Engineer: The target is an adhesin domain-containing protein from Xanthomonas: MTGLASRGSIAAESVSGSITLDVPRTVSAALQVDVFSGEIRSVAGQVKRPEYGPGKHLKARLGAGKGNVRLESHSGSVRVDYTN

The starting nanobody is: EVQLVESGGGLVKPGGSLRLSCAASGFTVSDNAMAWFRQAPGKEREFVSAIGEGDIRLYARSVKGRFTISRDNAKNSLYLQMNSLRAEDTAVYYCAATSSYRGLTRPGSWDYWGQGTLVTVSS

This is the structural model for those sequences.
């Protein structure tokens, strides 16, 4: 999250709802997803569990990685798909 | 001055379709995050869908696969194509805009709002 780095930055936080992110296959962004008590499904990257504490996280580079996409969810699941 | 004006709401039978439009003025749709929220009687306003730079799109799980968010930069407008409508989709639908990029599923994170357009799904 930064207002100074790129206009392509996107951050979404969900407290209790599940969300789906559709990215174009041409997207250029660093992707970071964190959930506390939900699941992560993604077309890119590997879901990892921290050694300590609950939750899951995923990081991936989409395309050249120029923008930033950050998704966080406390009690919902997050899904990342390609648009078409 | 920023203005958002929704249109396209109406009465439709379950299984039907509607397309909502949101005409924006005072800013450029493609340079900002744009979203649709909805509010049913007696309920809080809830997130439906958002579109950001690079055509990255977010959907609430309840509408994914039935609703499609899009925008037309030449007309400076945002759209929501709603298919396979259900009674539970009955609500006032609001267009929203922000240059913020945190908390996009929360109504409080959005700076500008339209006046809403009513969608009623009923037999």
């Amino acid at each position: 999250m930064t207002g100074l780095a790129s206009r392509g930055s996107i951050a979404a936080e969900s407290v209790s709802g599940s969300i789906t992110l559709d990215v174009p296959r041409t997207v250029s962004a660093a992707l970071q997803v964190d959930v506390f008590s939900g699941e992560i499904r993604s077309v890119a990257g590997q879901v990892k569990r921290p050694e300590y504490g609950p939750g899951k996280h995923l990081k991936a580079r989409l395309g050249a990685g120029k923008g930033n996409v950050r998704l966080e969810s406390h009690s919902g699941s997050v899904r990342v798909d390609y648009t078409n | 001055e920023v203005q958002l004006v929704e249109s396209g709401g109406g009465l439709v039978k379950p299984g039907g379709s509607l397309r909502l439009s949101c005409a924006a003025s005072g800013f450029t749709v493609s340079d900002n995050a744009m979203a649709w929220f909805r509010q049913a009687p007696g309920k809080e306003r809830e997130f439906v869908s958002a579109i950001g730079e690079g055509d990255i799109r977010l959907y609430a799980r309840s509408v994914k696969g039935r609703f499609t968010i899009s925008r037309d930069n030449a007309k400076n407008s945002l759209y929501l194509q709603m298919n396979s409508l259900r009674a539970e989709d009955t609500a006032v639908y609001y267009c929203a805009a922000t240059s913020s990029y945190r908390g996009l599923t929360r109504p409080g994170s959005w700076d500008y709002w339209g006046q809403g357009t009513l969608v009623t799904v009923s037999s």

Analyst: Every structure and outcome here reflects a computed prediction of the interface, not a laboratory measurement.

Engineer: The binder's G54, in CDR2, only grazes target P24. Does G54Q improve or spoil binding?

Analyst: It improves predicted binding and becomes the incumbent. Q54 rests against target V27 and hydrogen-bonds to the S28 backbone, while binder L58 and Y101 gain contacts with target I19 and S9. A side chain here probably reaches surface that glycine cannot.

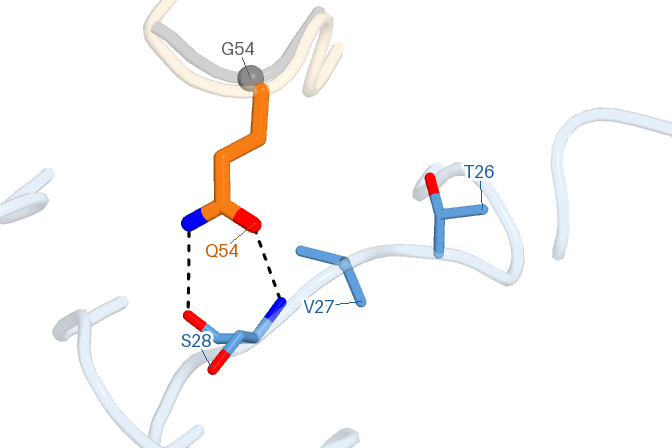
G54Q beside target T26, V27 and S28, with the old residue gray, the new one orange and the target's residues blue. These views use one predicted model apiece and draw its polar contacts as dashes; only those that persist from model to model count as bonds in the text.

Engineer: In CDR3, binder T105 hydrogen-bonds to the backbone of target E13. Is complex formation favoured or disfavoured by T105G?

Analyst: Neither, in the prediction, so the incumbent stays. Glycine loses that bond and just brushes target A12 and E13, while binder Y101 picks up target A5. The bond seems dispensable here.

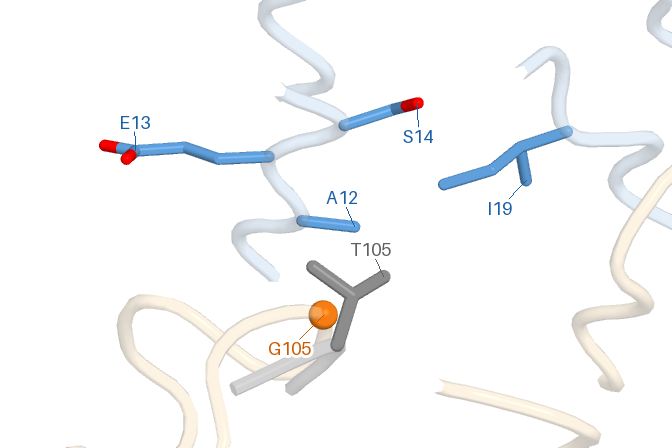
T105G with target A12, E13, S14 and I19.

Engineer: Binder Q54 contacts target V27 and S28, and CDR3's L104 pairs backbones with target A11. Does Q54L/L104S weaken or strengthen the grip?

Analyst: It strengthens the modelled grip, and both swaps carry forward. L54 keeps the V27 contact without the S28 bond, and binder I56 gains target V69. S104 makes little contact, and binder Y101 loses its hold on target S9 and A11. Leucine plausibly suits the valine patch, but neither swap can take sole credit.

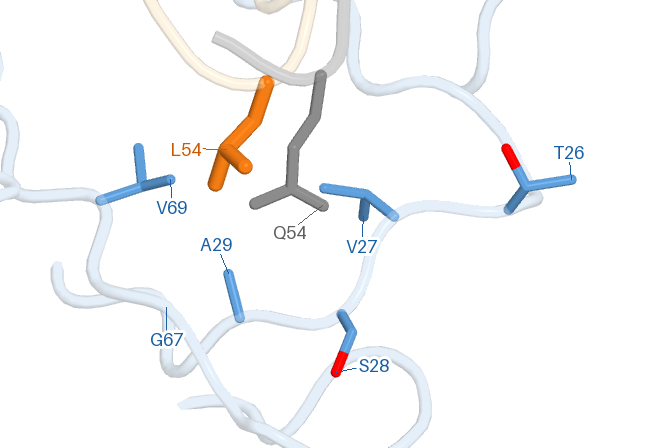
Q54L among target V27, S28, A29 and V69.

Engineer: Binder S104 only skims target A11, A12 and E13. Does S104R help or harm binding?

Analyst: It is predicted to harm it, so serine stays. Arginine lies against target E13 and forms a salt bridge with it, apparent gains that do not explain the decline.

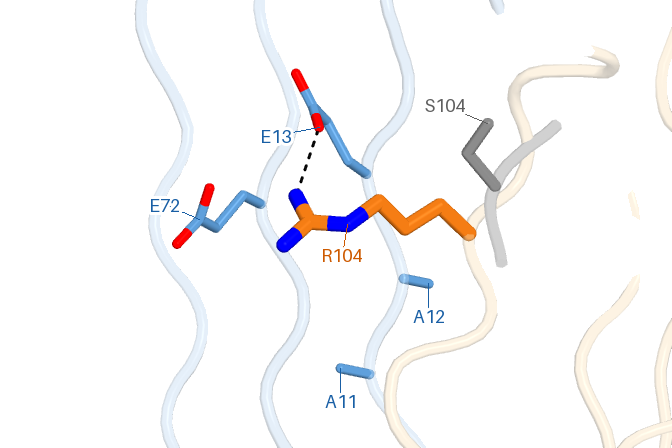
S104R with target A11, A12, E13 and E72.

Engineer: Binder T105 still bonds to the target's E13 backbone. Does T105Y favour or disfavour the complex?

Analyst: It strongly disfavours the predicted complex and is dropped. Tyrosine trades the bond for packing against target A12, and the binder shifts position. The ring may be too large for the original arrangement.

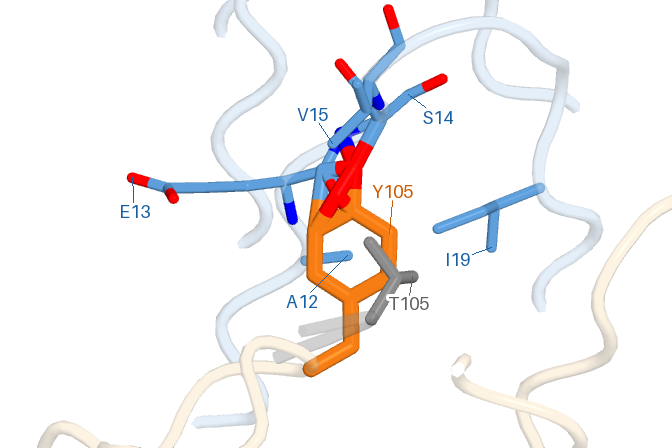
T105Y near target A12 through V15 and I19.

Engineer: In CDR3, S100 has no consistent target contact, and S104 lightly touches target A11 through E13. What does S100W/S104Y do to the grip?

Analyst: The computed grip weakens, and neither swap is kept. W100 finds no stable partner and Y104 hardly reaches target E13, although binder F47 gains target I19. Both rings seem to add bulk for little return, but their effects cannot be separated.

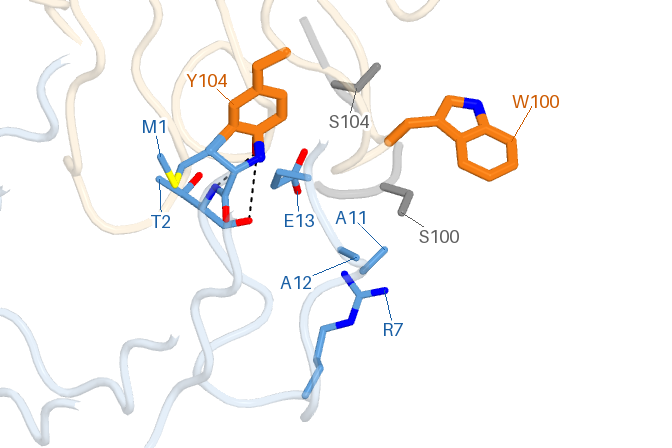
S100W/S104Y with target M1, T2, R7 and A11 through E13.

Engineer: Does S104F alone, replacing that same loosely engaged binder serine, improve or spoil binding?

Analyst: It spoils predicted binding, and the incumbent stands. Phenylalanine meets target A12 and binder Y101 recovers its S9 and A11 contacts, but binder R106 loses a salt bridge to target E13. Together with the arginine and tyrosine variants, this suggests a small residue suits position 104.

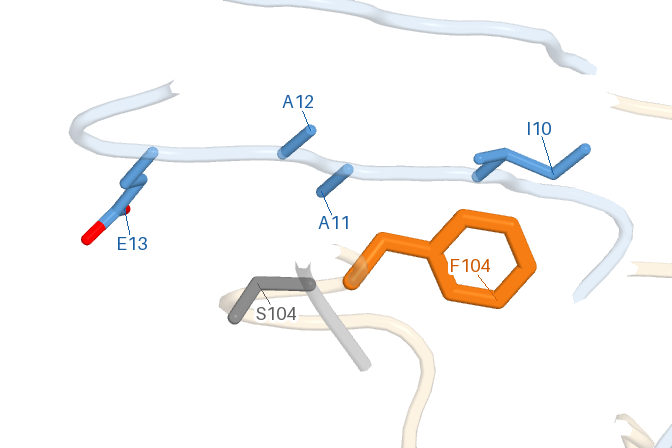
S104F alongside target I10 through E13.

Engineer: CDR2's Y59 pairs backbones with target T20 and leans on D22. Is complex formation favoured or disfavoured by Y59Q?

Analyst: Disfavoured in the model, so tyrosine remains. Glutamine preserves the backbone bond and hydrogen-bonds to D22, while binder K64 gains a salt bridge to target D81. These polar additions apparently cannot replace the ring's packing.

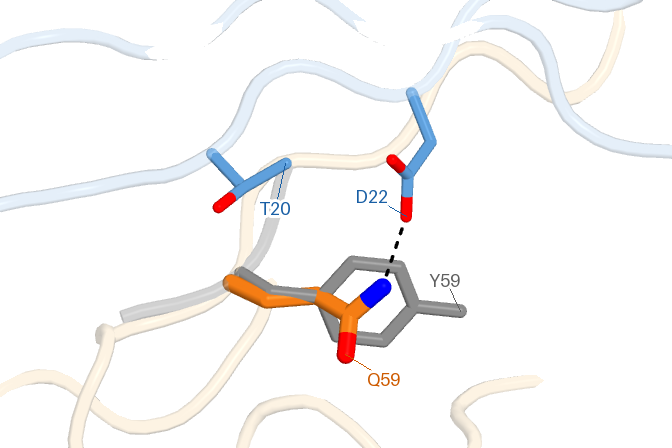
Y59Q with target T20 and D22.

Engineer: CDR2's D55 makes only glancing contact with target D22 and P24. Does D55N loosen or tighten the grip?

Analyst: It is expected to loosen it, so aspartate stays. Asparagine makes the same faint contacts, which leaves the result unexplained. The negative charge may matter indirectly.

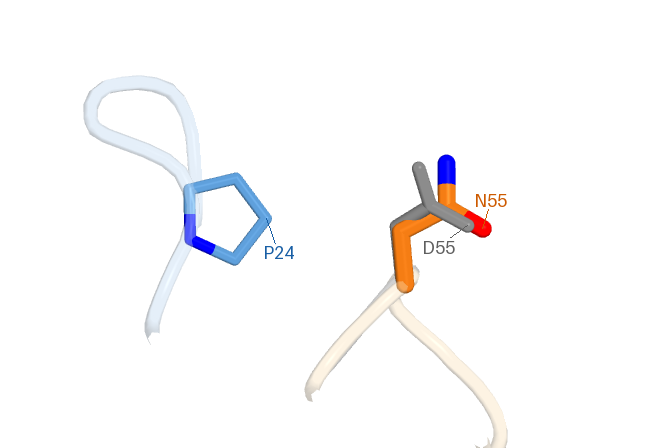
D55N near target P24.

Engineer: CDR1's D31 has no lasting target contact, and CDR3's R102 just grazes target A11. Does D31I/R102Q improve or spoil binding?

Analyst: Predicted binding is about the same, and the pair is not adopted. I31 brushes target A5 and Q102 brushes S9. Both positions look peripheral, though opposing effects could cancel.

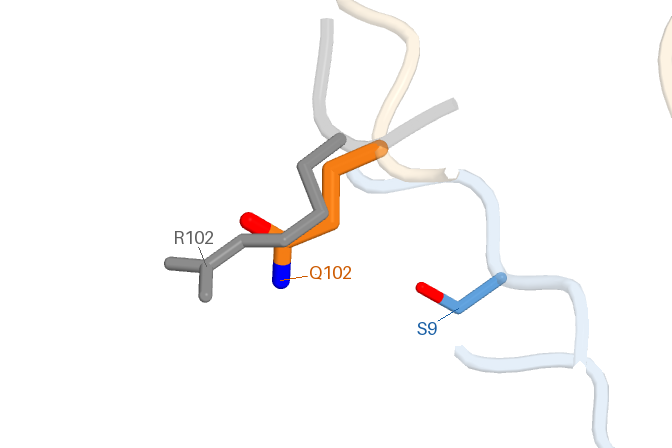
R102Q beside target S9.

Engineer: Back at binder T105, with its bond to the target's E13 backbone, does T105S favour or disfavour the complex?

Analyst: It disfavours the modelled complex, so threonine stays. Serine keeps the bond, but binder I56 loses contact with target I10. Since glycine is tolerated, the missing methyl group alone is a poor explanation, and the cause remains unclear.

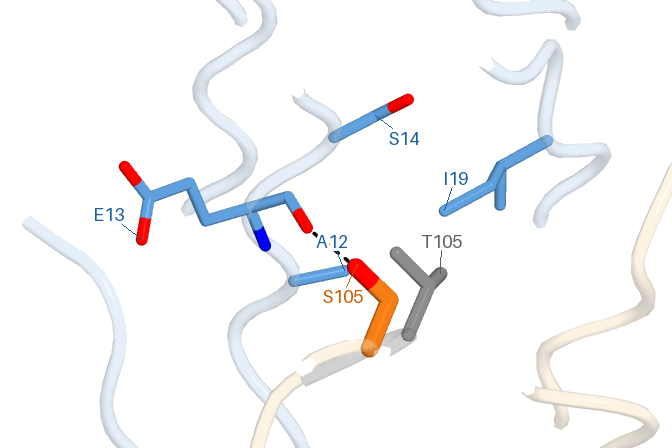
T105S with target A12, E13, S14 and I19.

Engineer: CDR3's G103 scarcely meets target A11 and A12. Does G103I weaken or strengthen the grip?

Analyst: It greatly strengthens the predicted grip, making this variant the incumbent. I103 packs against target A12 and forms backbone hydrogen bonds with A11 and E13. Binder Y101 regains its backbone bond to A11 and packs there too, while binder T105 gives up its side-chain bond to E13. Replacing flexible glycine with a beta-branched residue probably encourages an extended shape that pairs with the target strand.

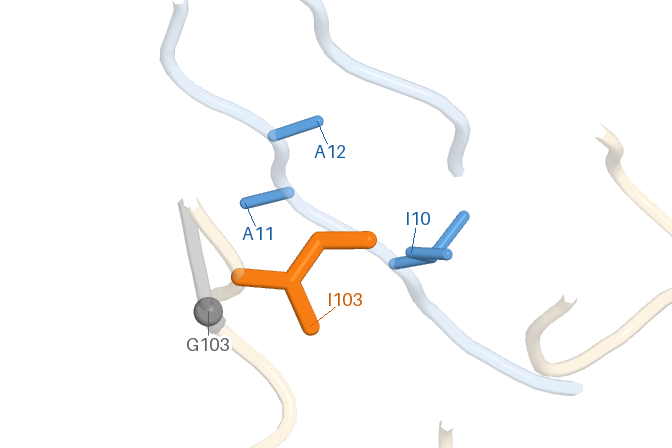
G103I alongside target I10, A11 and A12.

Engineer: CDR2's L58 rests on target L21, and CDR3's Y101 bonds to and packs against target A11. Does L58I/Y101F help or harm binding?

Analyst: It harms computed binding, and both swaps are dropped. I58 contacts target I19 as well as L21, but F101 loses the backbone bond and only skims target S9 through A11. Binder R102, S104 and T105 gain contacts with target A11, E13 and V15, respectively. The lost pairing may outweigh these gains, though either swap could be responsible.

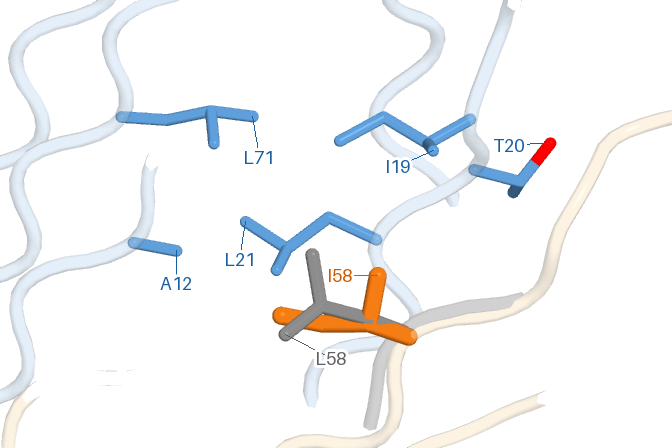
L58I among target A12, I19, T20, L21 and L71.

Engineer: Binder L54 now sits against target G8 and V27. Is complex formation favoured or disfavoured by L54G?

Analyst: The prediction disfavours it, so leucine stays. Glycine loses both contacts and merely grazes target P24, although binder L58 gains target I19 and binder R102 forms a salt bridge with target E13. As with G54Q, a side chain reaching V27 appears useful.

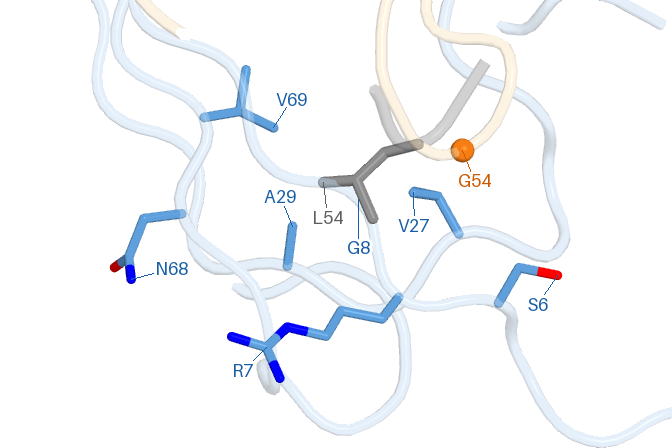
L54G with target G8, V27, A29 and V69.

Engineer: Binder L58 lies against target L21. Does L58H loosen or tighten the grip?

Analyst: It loosens the modelled grip sharply and is not kept. Histidine still meets L21, but binder E53 and L54 lose target G8, and binder I56 loses target I10. A polar ring in this hydrophobic spot may unsettle the neighbouring stretch of CDR2.

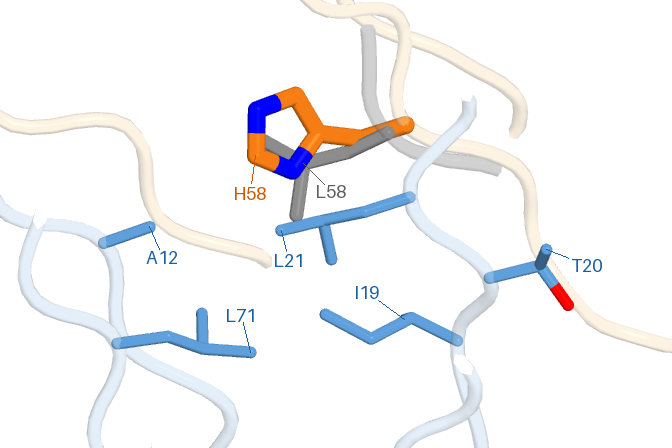
L58H among target A12, I19, L21 and L71.

Engineer: Binder T105 now pairs backbones with target E13 and rests against S14. Does T105K improve or spoil binding?

Analyst: It badly spoils predicted binding, and the incumbent holds. Lysine contacts target S14 and I19 and bonds to the S16 backbone, but the E13 pairing disappears. Binder L58 and S104 gain contacts with target I19 and E13. As with tyrosine, a large side chain probably disturbs the loop's fit along the strand.

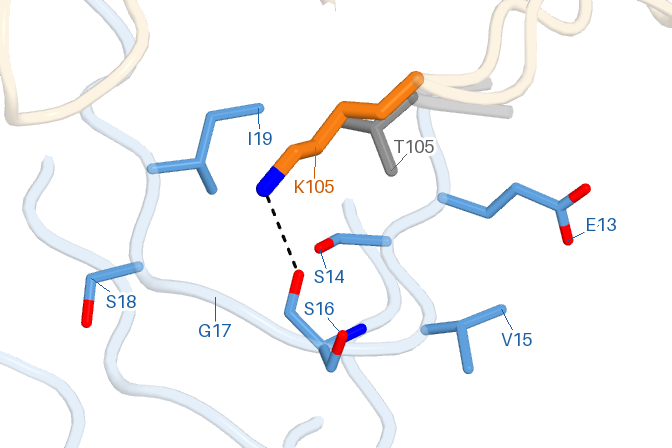
T105K beside target E13 through I19.

Engineer: Which design comes out best overall?

Analyst: The one carrying G54L/G103I/L104S, predicted to bind far better than the start: EVQLVESGGGLVKPGGSLRLSCAASGFTVSDNAMAWFRQAPGKEREFVSAIGELDIRLYARSVKGRFTISRDNAKNSLYLQMNSLRAEDTAVYYCAATSSYRISTRPGSWDYWGQGTLVTVSS

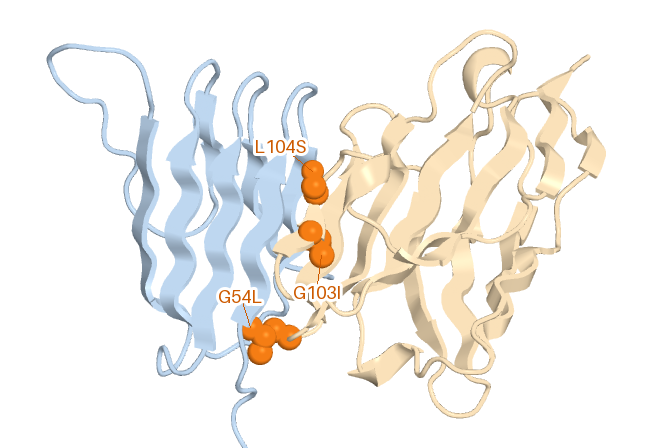
The final complex, with the target pale blue, the binder pale orange and the G54L/G103I/L104S side chains as orange spheres.

Engineer: What does this target want from a binder?

Analyst: The predictions favour backbone pairing along two stretches of the target. Binder R57, Y59 and framework R61 pair with target D22, T20 and S18, supported by a salt bridge from framework K64 to D22. In CDR3, Y101, I103 and T105 pair with target A11 and E13, and beta-branched isoleucine at 103 gives the clearest gain.

They also favour aliphatic side chains at binder 54, 56 and 58, against target I10, L21, V23, V27 and V69. Elsewhere on the binder, they prefer the tyrosine ring at 59, aspartate at 55, a small residue at 104 and threonine at 105. They disfavour glycine at 54 or 103, histidine at 58 and bulk at 104 or 105, even when that bulk adds contacts.